The target is tropomodulin from Strongyloidea, possibly a single domain of it.

Target sequence: MNENRIISWEEAERILMDTSSAPVKSSLPEQVRPTEPDNDTDVDQCIQKLLDNDPHLKEINLNNMKRTPIPQIRRLLEAMAYNEHCERLSLANMGLYDNDIAVLLTVIEMNTALRKLNLETNYLSGDFFAKLFRAALV

Starting nanobody, numbered sequentially rather than by an antibody scheme: QVQLVESGGGLVQPGRSLRLSCAASGYDISGYPSAWYRQAPGKQRELVASILFSGITNYADSVKGRFTISRDNGKNTVYLQMNSLKPEDTAVYYCNVNRKGYWGQGTQVTVSS

Here is the predicted structure of the unmutated complex.
Amino acid sequence: MNENRIISWEEAERILMDTSSAPVKSSLPEQVRPTEPDNDTDVDQCIQKLLDNDPHLKEINLNNMKRTPIPQIRRLLEAMAYNEHCERLSLANMGLYDNDIAVLLTVIEMNTALRKLNLETNYLSGDFFAKLFRAALV
Amino acid sequence: QVQLVESGGGLVQPGRSLRLSCAASGYDISGYPSAWYRQAPGKQRELVASILFSGITNYADSVKGRFTISRDNGKNTVYLQMNSLKPEDTAVYYCNVNRKGYWGQGTQVTVSS
């Protein structure tokens, strides 16, 4: 598929049902180069706008920002919890493992604005995606 | 069954302080973010303060420096300390835990001379 790697909630649910019997290495293969350009998004500014519930911040793209400190990513995810406006979040190709973003499971359970979440090309397990999809269905 | 019970509202003069409490039962709040919202007559409900499960706090600009959100996990309770109250702070204040899950019934705060 030569399209982007954004997975809708409905597509993610179908994938879960197809792979329910065994853990799946998520975000494979790692040798696929991202097709998106290098990214210089100001993460601290995004965090502050999310916390301030800025109605104009509809999309946050952190794709390919592999040097972003994990604590900063977690802070951004926590800032999503009460945000009512950001509809799209992209975290593709950031070198993330399940434990790095475990807080996302709680955030997805409660966030009401997010419609698209891109986690492709990371080191996330099938078990993580199963938990994520269940959290989204709450 | 889960209940959130707000208390501490009332009628006060400008410049005074109130402390709102939100006691949770049937639900352990330590695993989830909590927030205070308010709704003034004729206005939409707005986020006033939030506290994330990591302890990070945030405040609306209109209350920053005057209001403090806190949590006592041992008492399963969220607080909002409101100092230097202004007439603009008049509203019904709502506690929320886990945004989709649980809301209190609200407590009235009225600030008037």

Every structure and binding outcome here is a prediction from modelled complexes, not a measurement.

## Y32→H

The binder's Y32, in CDR1, rests against the target's T106. Imagine a mutant that differs only by Y32→H. How would its affinity compare?

Prediction: Roughly unchanged. Histidine finds no steady partner, and the binder's R99 loses a hydrogen bond to the backbone of target Y82. Neither contact seems essential, and the starting design remains the baseline.

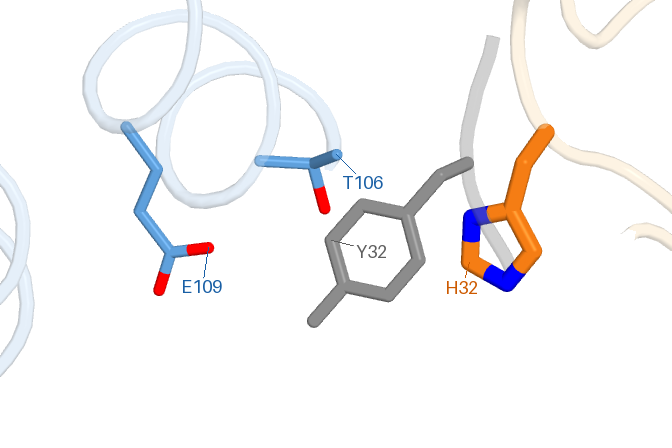
Y32→H near target T106 and E109, with the old side chain gray, the new one orange and target residues blue. In every panel, a dashed line is a polar contact in that particular model; the text follows the consensus of the predictions, so the two can differ.

## S50→R

The binder's S50, in CDR2, sits against target Y82. Does S50→R help or harm binding?

Prediction: It harms. The mutant has no reliable modelled placement on the target. A long, charged arginine probably cannot fit where serine meets the aromatic ring. The baseline stays.

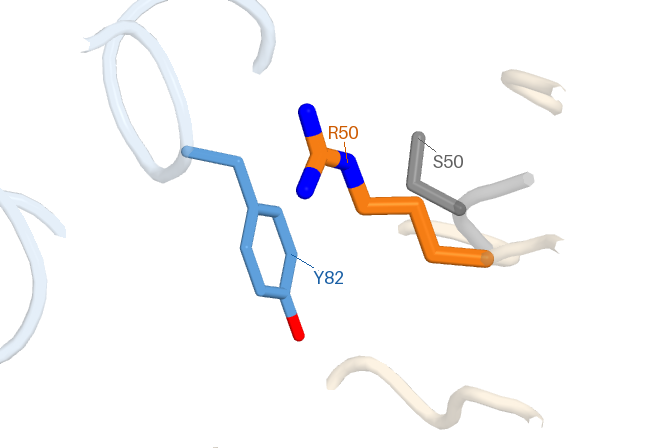
S50→R beside target Y82.

## S50→T + I56→M

In CDR2, S50 meets target Y82, while I56 only grazes target R75 and E78. After S50→T + I56→M, does the binder attach better?

Prediction: Yes, it attaches better, and both mutations enter the baseline. T50 keeps the Y82 contact, and M56 reaches target L51. The binder's N96 gains a backbone hydrogen bond to Y82 as R99 loses its bond to that residue's backbone. Extra nonpolar packing may explain the gain, though this mutant cannot divide the credit.

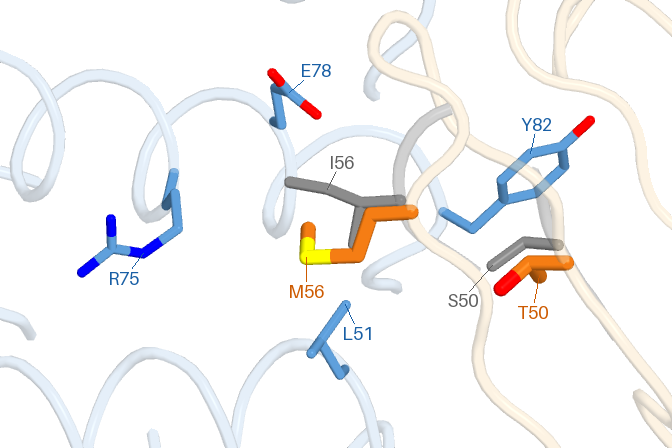
S50→T + I56→M with target L51, R75, E78 and Y82.

## S34→P

The binder's S34, in CDR1, now only brushes target Y82. What is the binding outcome of S34→P?

Prediction: Impaired binding, with no dependable pose. Proline restricts the backbone and removes its amide hydrogen, which may distort this stretch beside Y82. The baseline keeps serine.

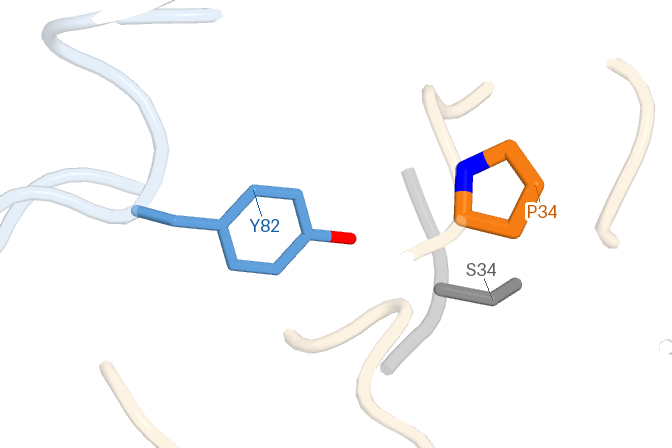
S34→P next to target Y82.

## S54→I

The binder's S54, in CDR2, hydrogen-bonds to target E78. Does the S54→I mutant lose affinity?

Prediction: Yes, a great deal, and its position on the target becomes uncertain. Isoleucine has no hydroxyl to offer and would probably crowd the carboxylate with nonpolar bulk. The mutation is dropped.

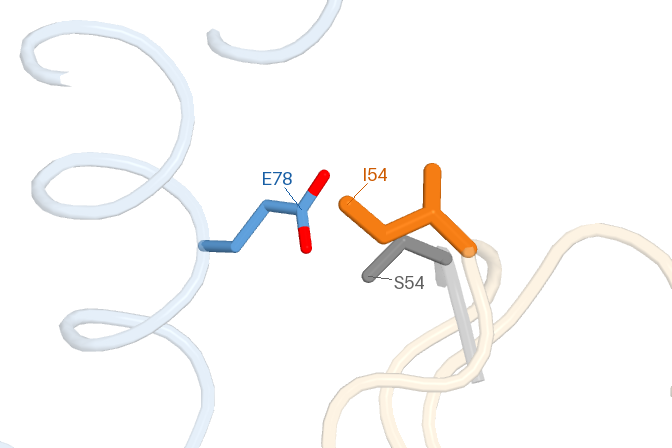
S54→I by target E78.

## F53→H + N58→L

In CDR2, F53 lies against target E78, V103, T106 and V107. N58 touches target L51 and hydrogen-bonds to its backbone. How would you describe the impact of F53→H + N58→L?

Prediction: Strongly negative, most likely, and no convincing pose emerges. Histidine brings polarity to a partly nonpolar patch, while leucine cannot make asparagine's side-chain hydrogen bond. Either or both could be responsible, and neither is kept.

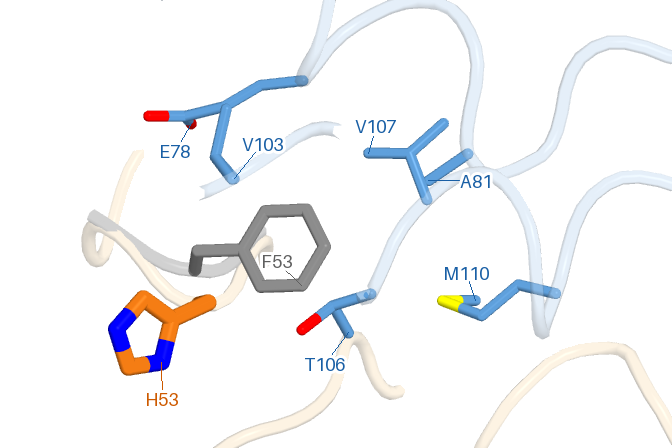
F53→H overlaid on the baseline's pose, with target E78, A81, V103, T106, V107 and M110.

## S54→P

Return to the binder's S54 and its hydrogen bond with target E78. How would affinity compare with S54→P as the only change?

Prediction: Lower than the baseline's, with no trustworthy pose. Like isoleucine, proline cannot donate a side-chain hydrogen bond, and it may also strain the loop. Serine stays.

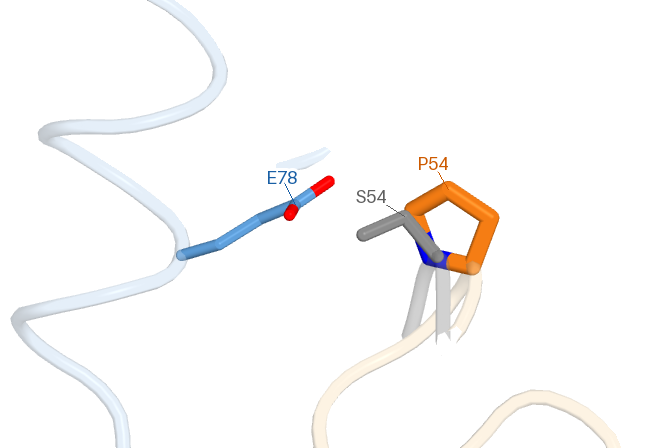
S54→P by target E78.

## S34→G

The binder's S34 makes only glancing contact with target Y82. Does S34→G help or harm?

Prediction: Neither, really. Glycine also just skims Y82, and the binder's F53 loses contact with target V107. The serine side chain seems dispensable, suggesting that proline's problem lay in its rigid ring. The baseline is unchanged.

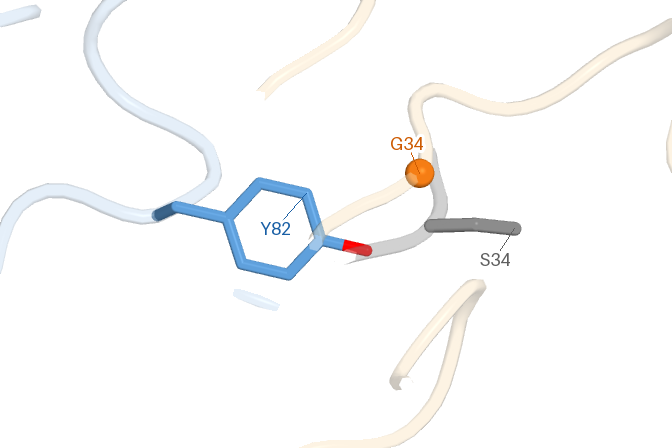
S34→G next to target Y82.

## K100→R

The binder's K100, in CDR3, lies against target E109, M110 and T112 and hydrogen-bonds to the backbones of E109 and N111. Does the binder attach better after K100→R?

Prediction: No, about as before. Arginine bonds to the backbones of target M110, N111 and V138 and still touches M110 and T112, while the binder's R99 regains its bond to the Y82 backbone. Either long, positive side chain apparently suits this site. The baseline retains lysine.

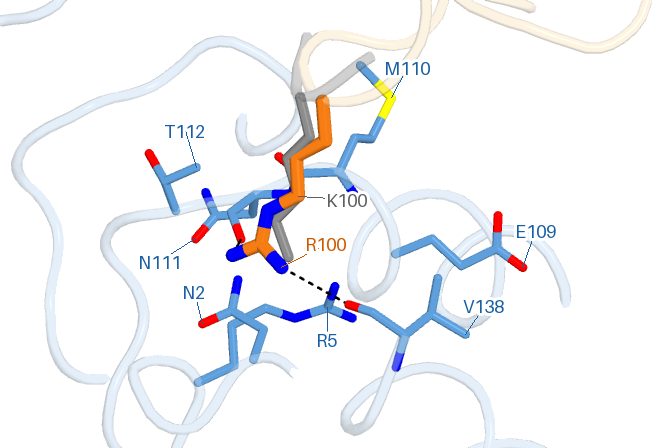
K100→R with target residues including E109, M110, N111, T112 and V138.

## L52→F

The binder's L52, in CDR2, leans on target E78. How would you characterise binding after L52→F?

Prediction: Improved, making this the new baseline. F52 spans target L51, E78 and Y82, so the larger ring probably fills space that leucine left open. The binder also gains hydrogen bonds from Y32 to target E109 and from the F53 backbone to E78. It gives up the backbone bonds of P33 and N96 to Y82, and F53's contact with V107.

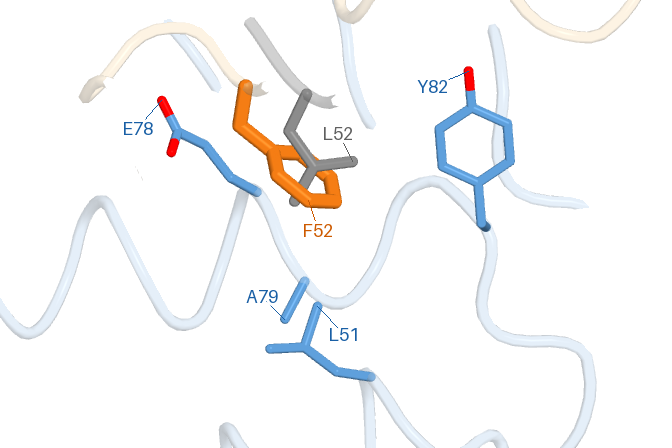
L52→F among target L51, E78, A79 and Y82.

## Y32→M + A35→K

In CDR1, Y32 now touches target T106 and hydrogen-bonds to E109, while A35 scarcely reaches target Y82. Does Y32→M + A35→K cost affinity?

Prediction: Yes, heavily, and the complex cannot be modelled with confidence. Methionine forfeits the hydroxyl, and lysine may force bulk and charge against Y82. The earlier tolerance of histidine at 32 makes lysine the likelier cause, but it is not tested alone. Both are discarded.

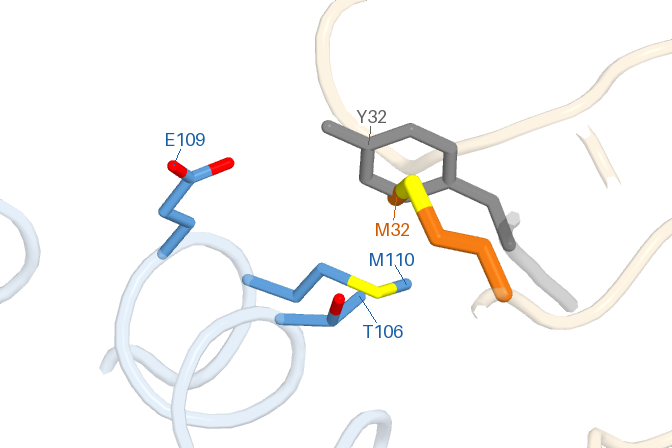
Y32→M with target T106, E109 and M110.

## S54→D

The binder's S54 now hydrogen-bonds to target E78 through both backbone and side chain. What impact would S54→D have?

Prediction: Strongly negative, most likely. Aspartate forms a salt bridge with target R75 but puts a negative charge close to E78. The binder's P33, Y37 and N96 gain contacts with Y82, while F52 leaves it, and the Y32 bond to E109 and F53 backbone bond to E78 disappear.

All three replacements at 54 remove the hydroxyl, suggesting that E78 needs a small hydrogen-bond donor here, with repulsion adding to aspartate's cost. The baseline stands.

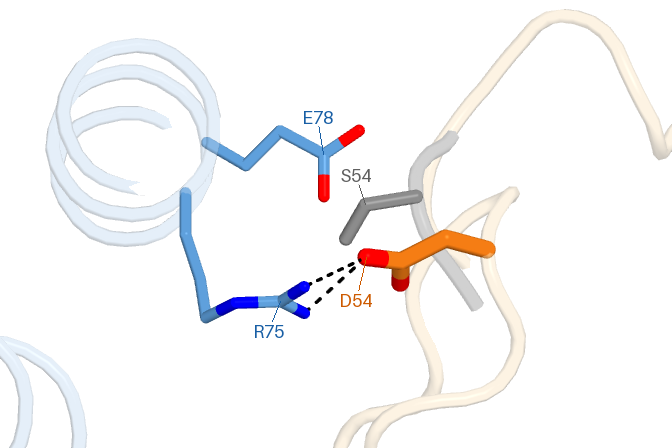
S54→D near target R75 and E78.

## T50→I

The binder's T50 rests on target Y82. Imagine changing only T50→I. How would affinity compare?

Prediction: Far lower, so threonine stays. I50 still touches Y82, but the binder's F52 loses that contact and meets target A79, and the F53 backbone lets go of E78. A new hydrogen bond from the binder's N96 to Y82 does not compensate. Together with the arginine result, this suggests little room for anything larger than threonine.

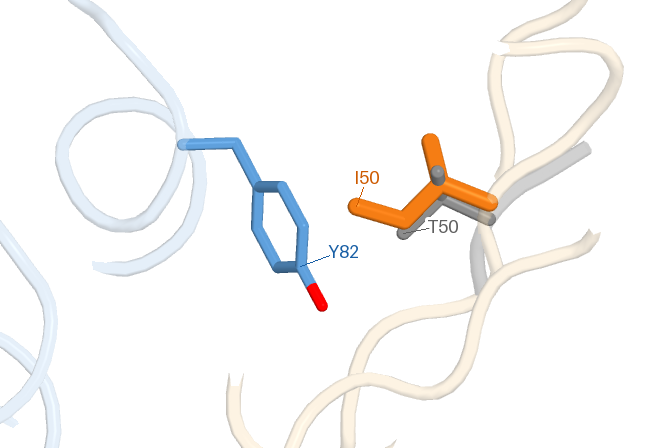
T50→I beside target Y82.

## P33→I

The binder's P33, in CDR1, nestles against target Y82 and M110. Does P33→I help or harm?

Prediction: It helps, and joins the baseline. Isoleucine keeps both contacts, while the binder's framework L47 now meets Y82 and its CDR3 N98 meets M110. Y32 loses target T106 and E109, and the F53 backbone loses its bond to E78. A larger nonpolar side chain and a freer backbone may let the binder settle better around Y82 and M110.

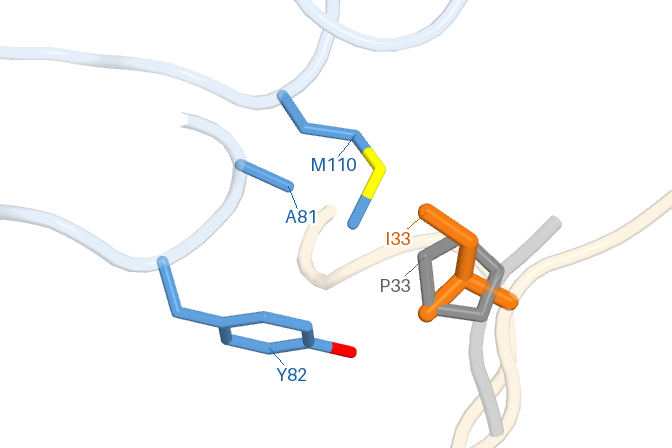
P33→I with target A81, Y82 and M110.

## I33→V + T50→K

The binder's I33 touches target Y82 and M110, and T50 also touches Y82. Does the binder attach better after I33→V + T50→K?

Prediction: No, far less well, and no clear binding arrangement is found. Valine is a modest trim, whereas lysine repeats the length and charge of arginine at 50. That makes lysine the main suspect, although the two mutations are not separated. Neither is carried forward.

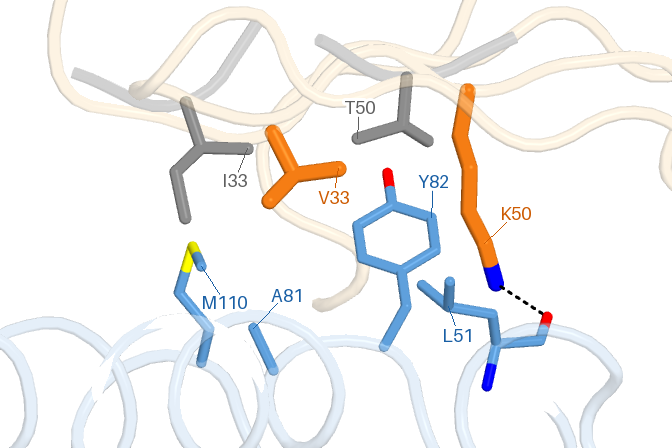
I33→V + T50→K with target L51, A81, Y82 and M110.

## M56→I

The binder's M56 now stretches across target L51, R75 and A79. What is the binding outcome of restoring the original residue with M56→I?

Prediction: Severely impaired binding. Isoleucine retains only the R75 contact, probably because its shorter, branched side chain cannot reach L51 and A79. This isolates methionine's value in the current baseline, which keeps it.

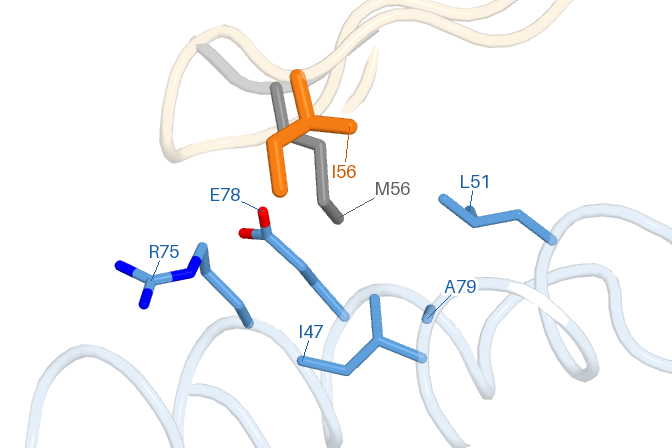
M56→I with target I47, L51, R75, E78 and A79.

## F53→L

The binder's F53 now lies against target E78, V103 and T106. Does the F53→L mutant lose affinity?

Prediction: No, it gains affinity and becomes the baseline. Leucine gives up the ring's packing, but its backbone hydrogen-bonds to E78, and the binder's K100 forms a salt bridge with target E109. The smaller side chain may let the loop sit more favorably, although the contacts alone do not settle the reason.

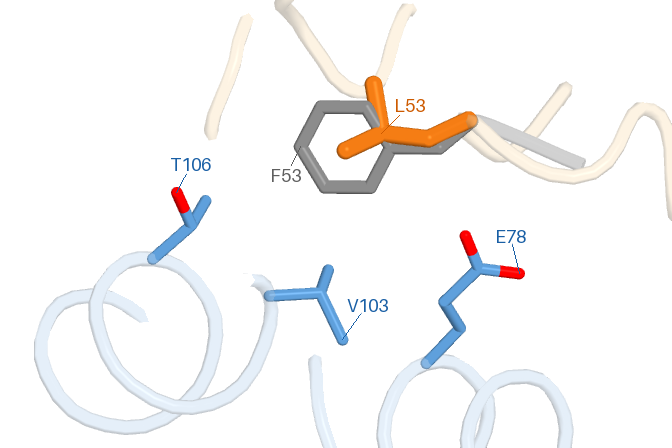
F53→L with target E78, V103 and T106.

## What this target wants

The best design carries P33→I + S50→T + L52→F + F53→L + I56→M. It has a confidently modelled interface and is predicted to bind far better than the start.

Its sequence: QVQLVESGGGLVQPGRSLRLSCAASGYDISGYISAWYRQAPGKQRELVATIFLSGMTNYADSVKGRFTISRDNGKNTVYLQMNSLKPEDTAVYYCNVNRKGYWGQGTQVTVSS

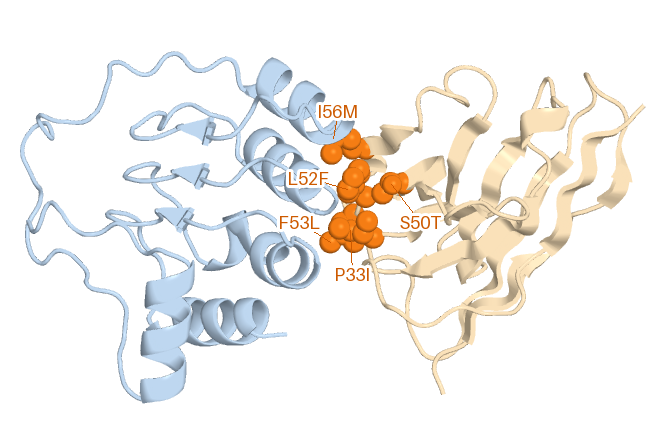
The whole final complex, with the target pale blue, the binder pale orange and side chains that differ from the start as orange spheres.

The predictions favor well-fitted nonpolar packing around target L51, Y82 and M110, with CDR2 carrying much of the interface. On the binder, that means an aromatic ring at 52 bridging L51, E78 and Y82, a long, flexible methionine at 56 reaching L51, R75 and A79, and isoleucine at 33 against M110. Position 50 does best small, as threonine or serine beside Y82, and leucine is preferred to phenylalanine at 53.

Among polar contacts, the clearest preference is for binder S54 hydrogen-bonding to target E78. In the final model, binder N58 also bonds to the L51 backbone, and R99 bonds to the A81 and M110 backbones while lying against Y82 and M110. Binder K64 and K100 form salt bridges with target D52 and E109. Of these four binder residues, only K100 is changed alone, and arginine serves about as well there.

The predictions argue against bulky or positively charged side chains at binder position 50, proline at 34, a return to isoleucine at 56, and nonpolar or acidic replacements for serine at 54.